# Minibinder variants against a bacterial cyclophilin TM1367-like domain

The target was a bacterial cyclophilin TM1367-like domain-containing protein.

Target sequence: MPTEIVVIVGEMRLAGFLGDSPTAKALAAALPITGKAQLWGEEIYFPVPQVVADLDDTAAVTVNVGDLGYWPSGRAFCIFFGLTPGSVPGEIRPASAVNLVGRLDGDPCCLKLVPAGATVRVERR

Starting minibinder sequence: GKLSAEEIAAENVAKFERIMRKFLKRYKRQYGEDASLEFAKLSYKDNAKFYANQARKQMRKRGVSEEEIDAFVAEMDKAMKEIFEELVKEYLQ

Predicted structure:
């Protein structure tokens, strides 16, 4: 069963879900999670050091706008909302393979306004 | 035709090289050399694992034994490490 979540940054609240992969379940068990936004183009990521996972069967080197990821070597939750420095037309390319752990329900374009250092929180809803 | 185990290994190493080269070119252009090395090492670790895992899956579908798969992946890991080291010299010093 997917875990329904909300991503909270300031006044922004973006609904989404975590899937059923091993990494997604580990993240769901760790909710709520929080950290300070780090930016890689139009990707927000923040460390979740309490969750340790290797690449699983969801692993990908290309992602889509609205995908949620987990980066094993950085122990980081990732939110993809646009182009990264390594992207090609039509696809978001993180710098590193990530486990795909979920999606945001709607258009995440508001995340383009989030500055580095902003507090990001993810909770069950 | 269908790819041999050697061709599967080589194709995945080539994909790894293309992705790592693109990353290092873009990152150096935008952010400079010092900040990019530590990020590149983390990227290498997960990208190398990804392409090794892809090769294992593809070889298993071809019926390659686990012993042969392990041998091919060991050679892939060596090749990807050498490629990464050469790319770092080329782009990051």
């Amino acid at each position: 069963m997917p875990t329904e979540i909300v991503v909270i940054v300031g006044e922004m609240r973006l609904a989404g879900f975590l899937g059923d992969s091993p990494t997604a379940k580990a993240l769901a068990a760790a909710l709520p999670i929080t950290g300070k936004a780090q930016l890689w183009g139009e990707e927000i990521y923040f460390p979740v050091p309490q969750v340790v996972a290797d690449l699983d069967d969801t692993a990908a080197v290309t992602v889509n706008v609205g995908d949620l990821g987990y980066w094993p070597s950085g122990r980081a939750f990732c939110i993809f909302f646009g182009l990264t420095p390594g992207s090609v037309p039509g696809e978001i390319r993180p710098a590193s393979a990530v486990n795909l752990v979920g999606r945001l329900d709607g258009d995440p374009c508001c995340l383009k306004l989030v500055p580095a250092g902003a507090t990001v929180r993810v909770e069950r809803r | 035709g269908k790819l041999s185990a050697e061709e599967i290994a080589a194709e995945n190493v080539a994909k790894f090289e293309r992705i790592m080269r693109k990353f290092l070119k873009r990152y150096k252009r935008q952010y400079g050399e010092d900040a990019s090395l530590e990020f590149a090492k983390l990227s290498y670790k997960d990208n190398a694992k990804f392409y090794a895992n892809q090769a294992r899956k593809q070889m298993r579908k071809r019926g390659v034994s686990e012993e042969e798969i392990d041998a091919f992946v060991a050679e892939m890991d060596k090749a990807m490490k050498e490629i990464f080291e050469e790319l770092v010299k080329e782009y990051l010093q």

Every structure and outcome here reflects a computed view of the interface, not a laboratory measurement.

## F23Y, L42V and K57R

Together, F23Y, L42V and K57R were predicted to destabilize the complex severely relative to the starting design. In the binder's first helix, Phe23 had packed against target Trp40 and Ala95. In its second, Leu42 had rested on target Trp71 and Ser73, and Lys57 had formed a salt bridge with target Asp57.

The variant could not be placed reliably on the target. A hydroxyl added to a nonpolar contact at 23 or a shorter side chain at 42 could have been responsible, but the effects could not be separated. The starting sequence remained the working design.

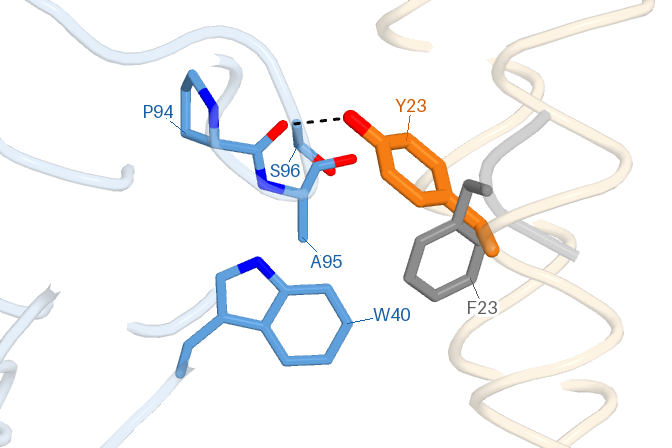
F23Y beside target Trp40, Pro94, Ala95 and Ser96, with the old side chain in gray, the new one in orange and target residues in blue. Each close-up shows one of several predicted models, with close polar atoms joined by dashes; some don't hold up in repeat predictions, and the text doesn't count them.

## F39P

F39P, in the binder's second helix, was predicted to destabilize the complex greatly. Phe39 had lain against target Trp40, Trp71 and Ala95, and with proline there, no dependable binding arrangement emerged. Proline both removes the aromatic ring and lacks the amide hydrogen that a helix uses for backbone hydrogen bonding, so the damage may have come from distorting the helix. The mutation was dropped.

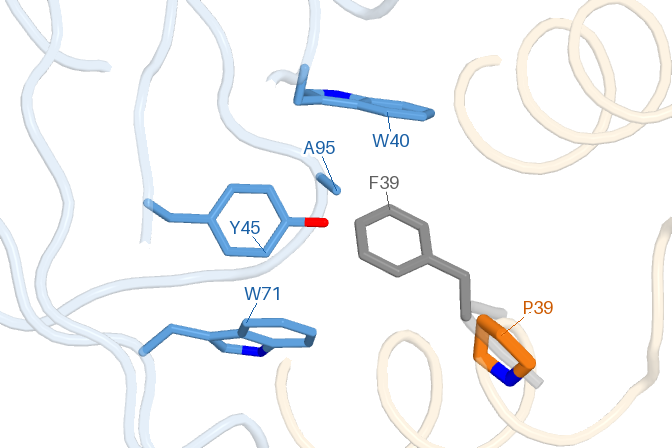
F39P with target Trp40, Tyr45, Trp71 and Ala95.

## R26H, S43D and N53Y

A large destabilization was predicted for the variant combining R26H, S43D and N53Y. Binder Arg26, in the first helix, had packed on target Pro85 and hydrogen-bonded to its backbone. On the second helix, Ser43 had hydrogen-bonded to the backbone of target Ala95, while Asn53 only grazed target Leu55.

The new contacts were too uncertain to read. One plausible cost was burying the charge of binder Asp43 against the target's backbone, although that mutation was not tested alone. None of the three was kept.

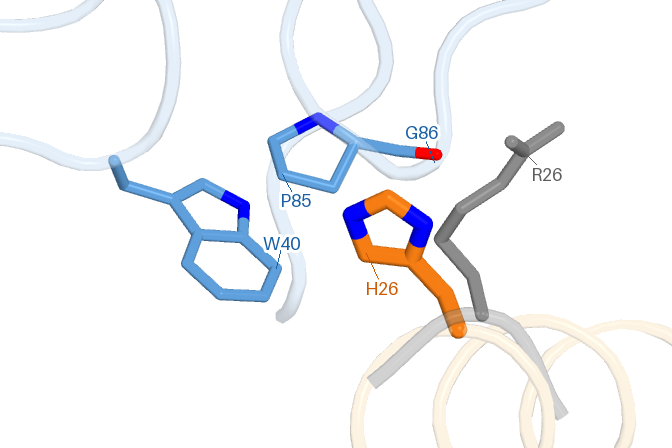
R26H near target Trp40, Pro85 and Gly86, with the variant superimposed on the earlier design's pose.

## I19V

I19V left the predicted stability of the complex essentially unchanged. Ile19, in the binder's first helix, had packed against target Val61. Valine, one carbon smaller, gave up that contact and only brushed target Arg93, which suggested that this piece of packing contributed little. The working design kept Ile19.

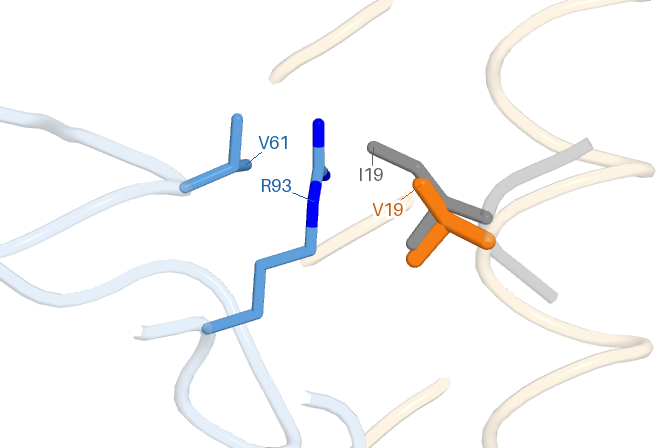
I19V with target Val61 and Arg93.

## Y27L, K45P and F50M

The combination of Y27L, K45P and F50M was predicted to destabilize the complex sharply. Binder Tyr27 had leaned on target Trp40, and binder Phe50 had covered a nonpolar patch formed by target Ala59, Ala60, Val61 and Ala97. Binder Lys45 had scarcely reached target Ser73.

No trustworthy bound structure was obtained. The variant removed two aromatic rings from the interface and put a proline inside the second helix, and either kind of change could account for the result. It was set aside.

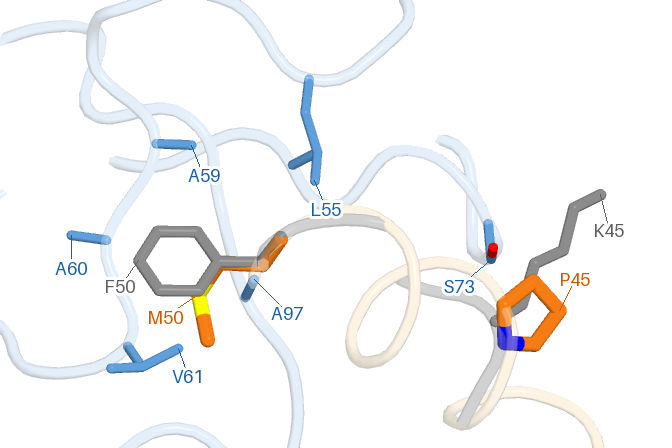
F50M and K45P, overlaid on the earlier design's pose, with target Leu55, Ala59, Ala60, Val61, Ser73 and Ala97.

## L42I

On its own, L42I was predicted to destabilize the complex severely. Binder Leu42 had packed against target Trp71 and Ser73, whereas the isoleucine variant had no well-defined position on the target.

The two residues are equal in size and similarly hydrophobic, so shape was the likely cause. Isoleucine branches at the beta carbon, next to the backbone, which suits a helix less well and moves bulk away from the tip of the side chain. The earlier valine at this position shared that branching. Leu42 stayed.

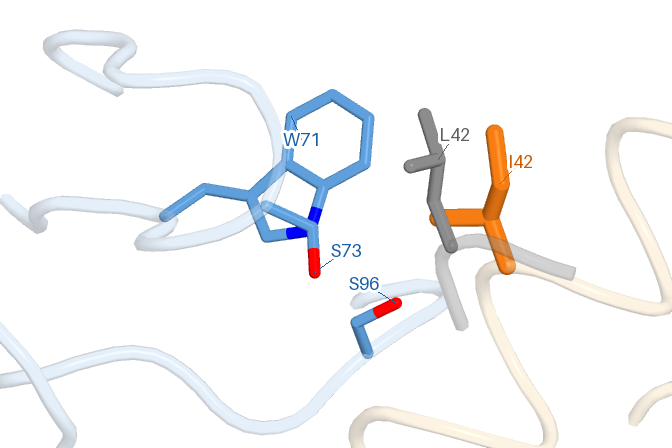
L42I beside target Trp71, Ser73 and Ser96.

## R26L

R26L was predicted to stabilize the complex. The binder lost the hydrogen bond from Arg26 to the backbone of target Pro85, but Leu26 still packed on that proline and also reached target Trp40. These two rings offer a largely nonpolar surface, which probably suited a compact, uncharged side chain better than a long, flexible cation. This variant became the working design.

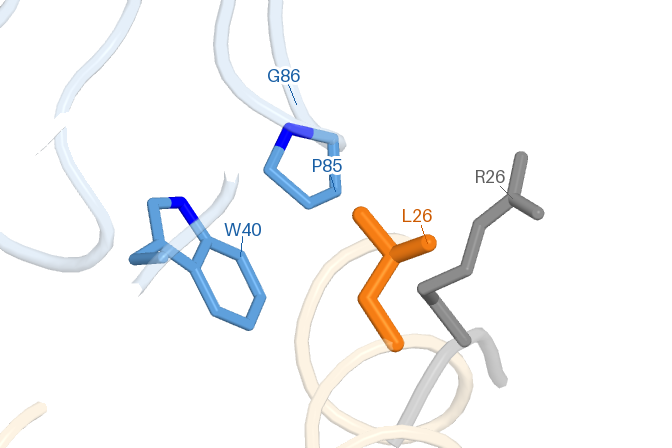
R26L with target Trp40, Pro85 and Gly86, the old binder superimposed on the new pose.

## S43V

Adding S43V to the working design stabilized the predicted complex. In the Leu26 background, binder Ser43 had made only glancing contact with target Trp71, Ala95 and Ser96. Val43 packed against all three, apparently filling space that the small, polar serine had left open.

Other contacts shifted too. Binder Phe23 gained packing on target Trp40, and binder Asn47 gained packing on target Ser96 and a hydrogen bond to the backbone of target Ala95. Binder Tyr27 lost its hydrogen bond to that same backbone, and binder Gln30 eased away from target Trp40. S43V was carried forward with R26L.

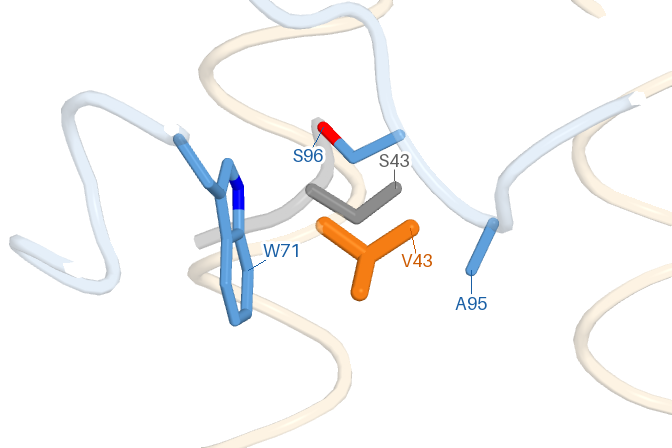
S43V with target Trp71, Ala95 and Ser96.

## D46I

The prediction for D46I was a strongly destabilized complex. From the binder's second helix, Asp46 had hydrogen-bonded to the side chains of target Trp71 and Ser73 and to the Ser73 backbone, while packing against both residues and target Pro72.

The isoleucine variant yielded no credible docking geometry. A carboxylate can accept hydrogen bonds from an indole, a hydroxyl and a backbone amide at once, so a hydrocarbon in its place probably left those target groups without a partner. Asp46 was retained.

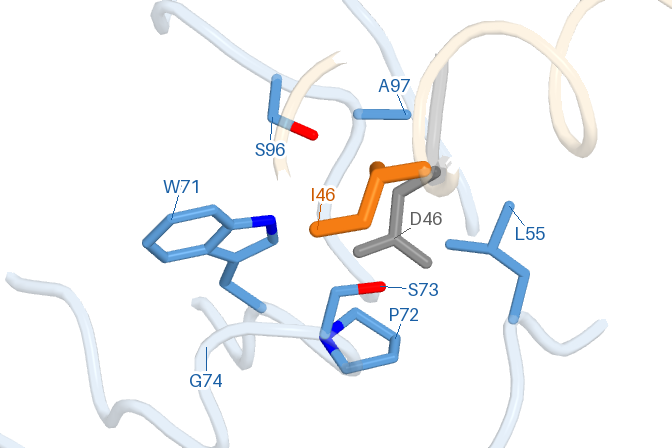
D46I, overlaid on the earlier design's pose, among target residues including Trp71, Pro72, Ser73 and Ser96.

## L42Y, K49L and Y51H

Introduced together, L42Y, K49L and Y51H were predicted to destabilize the complex heavily. All three lay in the binder's second helix, where Leu42 had sat on target Trp71 and Ser73, Lys49 had packed on target Leu55, and Tyr51 had just skimmed target Val61.

The variant's placement was uncertain. Given the sensitivity of position 42 to isoleucine, a bulky tyrosine there was a reasonable suspect, though the other mutations could have contributed. The working design was unchanged.

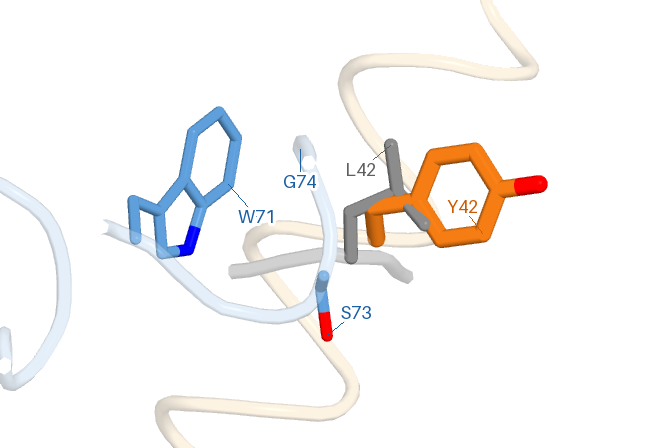
L42Y beside target Trp71, Ser73 and Gly74.

## Y51F

Y51F was predicted neither to stabilize nor to destabilize the complex appreciably. Binder Tyr51 had made only marginal contact with target Val61, and without the hydroxyl, Phe51 packed against it. Binder Ile19 also gained packing on that valine, and the backbone of binder Val43 formed a hydrogen bond to target Ser96. These additions did not translate into a clear benefit, and the mutation was not adopted from this variant.

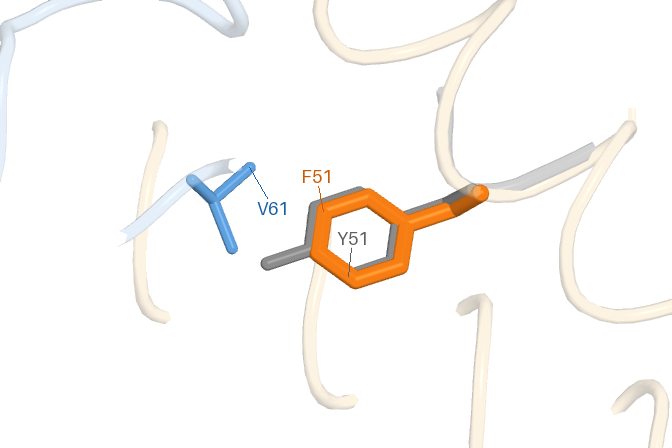
Y51F next to target Val61.

## K49Q

With K49Q, predicted stability stayed about level. Binder Lys49 and its glutamine replacement both packed on target Leu55, suggesting that the contact relied on the methylene groups they share and had little need of a positive charge. The working design kept Lys49.

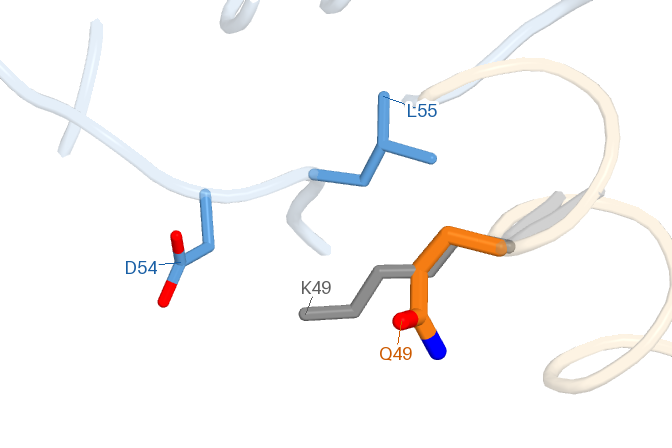
K49Q with target Asp54 and Leu55.

## Q30V, F39I and N47Y

The variant carrying Q30V, F39I and N47Y was predicted to destabilize the complex greatly. Binder Gln30 had lightly touched target Trp40 and Pro85, while Val30 made no consistent contact. Binder Phe39 had packed on target Tyr45 and Trp71, while Ile39 only grazed the tryptophan.

Binder Asn47 had hydrogen-bonded to the backbones of target Ala95 and Ala97 and packed on Ser96. Its tyrosine replacement spread over target Val61, Ala95, Ser96 and Ala97 and bonded to the backbones of Pro94 and Ala95. Binder Ile19 and Tyr31 also gained packing, on target Val61 and Trp40 respectively.

The many new contacts were thus a poor guide to the outcome. Losing the asparagine's particular hydrogen bond geometry may have mattered, but no mutation was isolated, and none was kept.

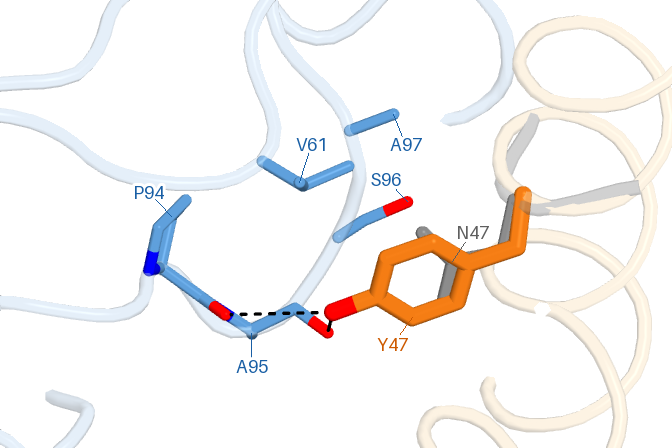
N47Y with target Val61, Pro94, Ala95, Ser96 and Ala97.

## L26E, V43A and D77E

L26E, V43A and D77E together made little difference to the predicted stability of the complex. Binder Glu26 packed on target Pro85, as Leu26 had in the working design. Binder Ala43 gave up the valine's packing on target Trp71, Ala95 and Ser96, but its backbone hydrogen-bonded to that serine. Position 77, in the binder's third helix, had no lasting target contact with either residue.

Elsewhere, binder Ile19, Gln30 and Tyr31 gained packing on target Arg93, Pro85 and Trp40 respectively, while binder Lys22 lost a hydrogen bond to the backbone of target Gly86. Gains and losses may have cancelled. The variant was not taken forward.

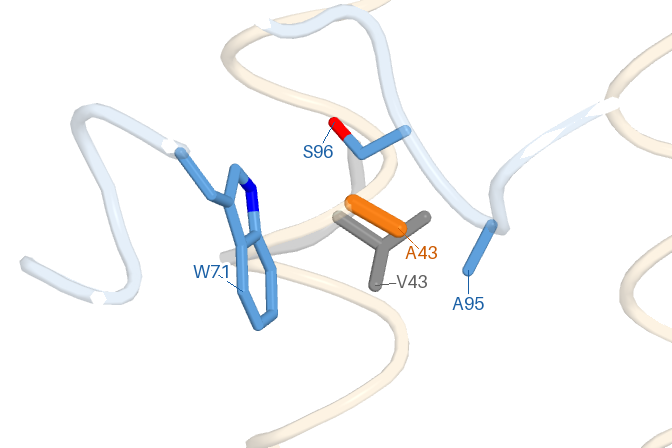
V43A beside target Trp71, Ala95 and Ser96.

## L26A, F39E and V43I

The complex was predicted to be about as stable with L26A, F39E and V43I as without them. Binder Ala26 packed on target Trp40, where the leucine had contacted Pro85, and binder Ile43 preserved the packing on target Trp71, Ala95 and Ser96. Binder Glu39 only brushed target Tyr45 and Trp71, and the hydrogen bond from binder Lys22 to the backbone of target Gly86 disappeared.

An aromatic ring at 39 therefore seemed dispensable, at least in this combination, which supported helix distortion as the explanation for F39P. The working design stayed as it was.

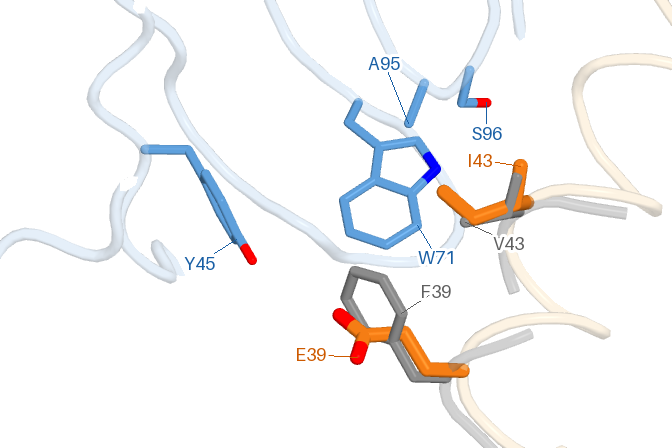
V43I and F39E with target Tyr45, Trp71, Ala95 and Ser96.

## R18D, L26A and Y51F

Combining R18D, L26A and Y51F was predicted to stabilize the complex. In the binder's first helix, Arg18 had made no persistent target contact, whereas Asp18 formed a salt bridge with target Arg93. Binder Ala26 packed on target Trp40 as well as Pro85, and binder Phe51 settled against target Val61. Binder Ile19 gained packing on target Val61 and Arg93, while binder Lys22 exchanged its contacts with target Gly86 for packing on Val88.

The charge reversal was an attractive explanation, since Y51F alone and L26A in another combination had changed little. R18D was never tested alone, however, so the credit belonged to the set. All three were kept.

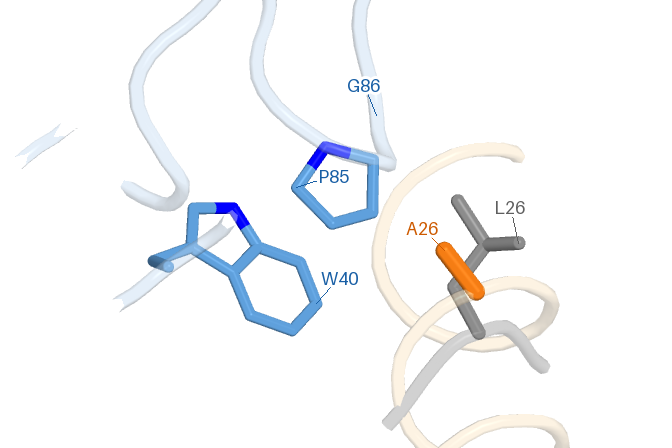
L26A with target Trp40, Pro85 and Gly86.

## The resulting design: R18D, R26A, S43V and Y51F

The best design overall differed from the start by R18D, R26A, S43V and Y51F. Its complex was predicted to be far more stable, and its interface was modelled with confidence.

Final sequence: GKLSAEEIAAENVAKFEDIMRKFLKAYKRQYGEDASLEFAKLVYKDNAKFFANQARKQMRKRGVSEEEIDAFVAEMDKAMKEIFEELVKEYLQ

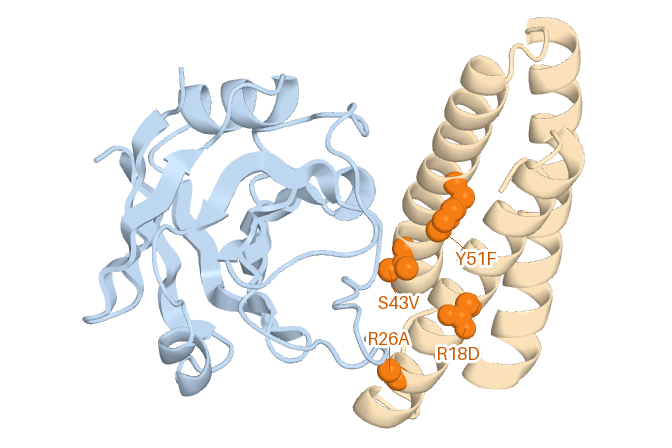
The whole final complex, with the target in pale blue, the binder in pale orange and the side chains that differ from the start as orange spheres.

## What this target wants from a binder

The predictions favored an intact second helix lying against target Trp71 to Ser73 and Ala95 to Ala97. Single mutations pointed most clearly to binder Leu42, apparently for its shape, and Asp46, for its hydrogen bonds to target Trp71 and Ser73. At binder position 43, valine was preferred to serine, and alanine and isoleucine were tolerated in combinations, suggesting a small or medium nonpolar side chain. Binder Asn47, bonded to the target backbone, and Phe50, on the patch around target Val61, also looked worth preserving, though each was changed only alongside other residues.

On the first helix, the favored design kept Phe23 and Tyr27 against target Trp40. At binder position 26, beside target Pro85, leucine did better than arginine, and the best combination paired alanine there with Asp18 facing target Arg93 and Phe51 on target Val61. Binder positions 19 and 49 accepted modest substitutions, and position 39 accepted glutamate in one combination.

The predictions argued against proline in the second helix, beta-branching at 42 and a hydrophobic replacement for Asp46. Aspartate at 43 and tyrosine at 42 or 47 also warranted caution, having appeared only in combinations predicted to destabilize the complex severely.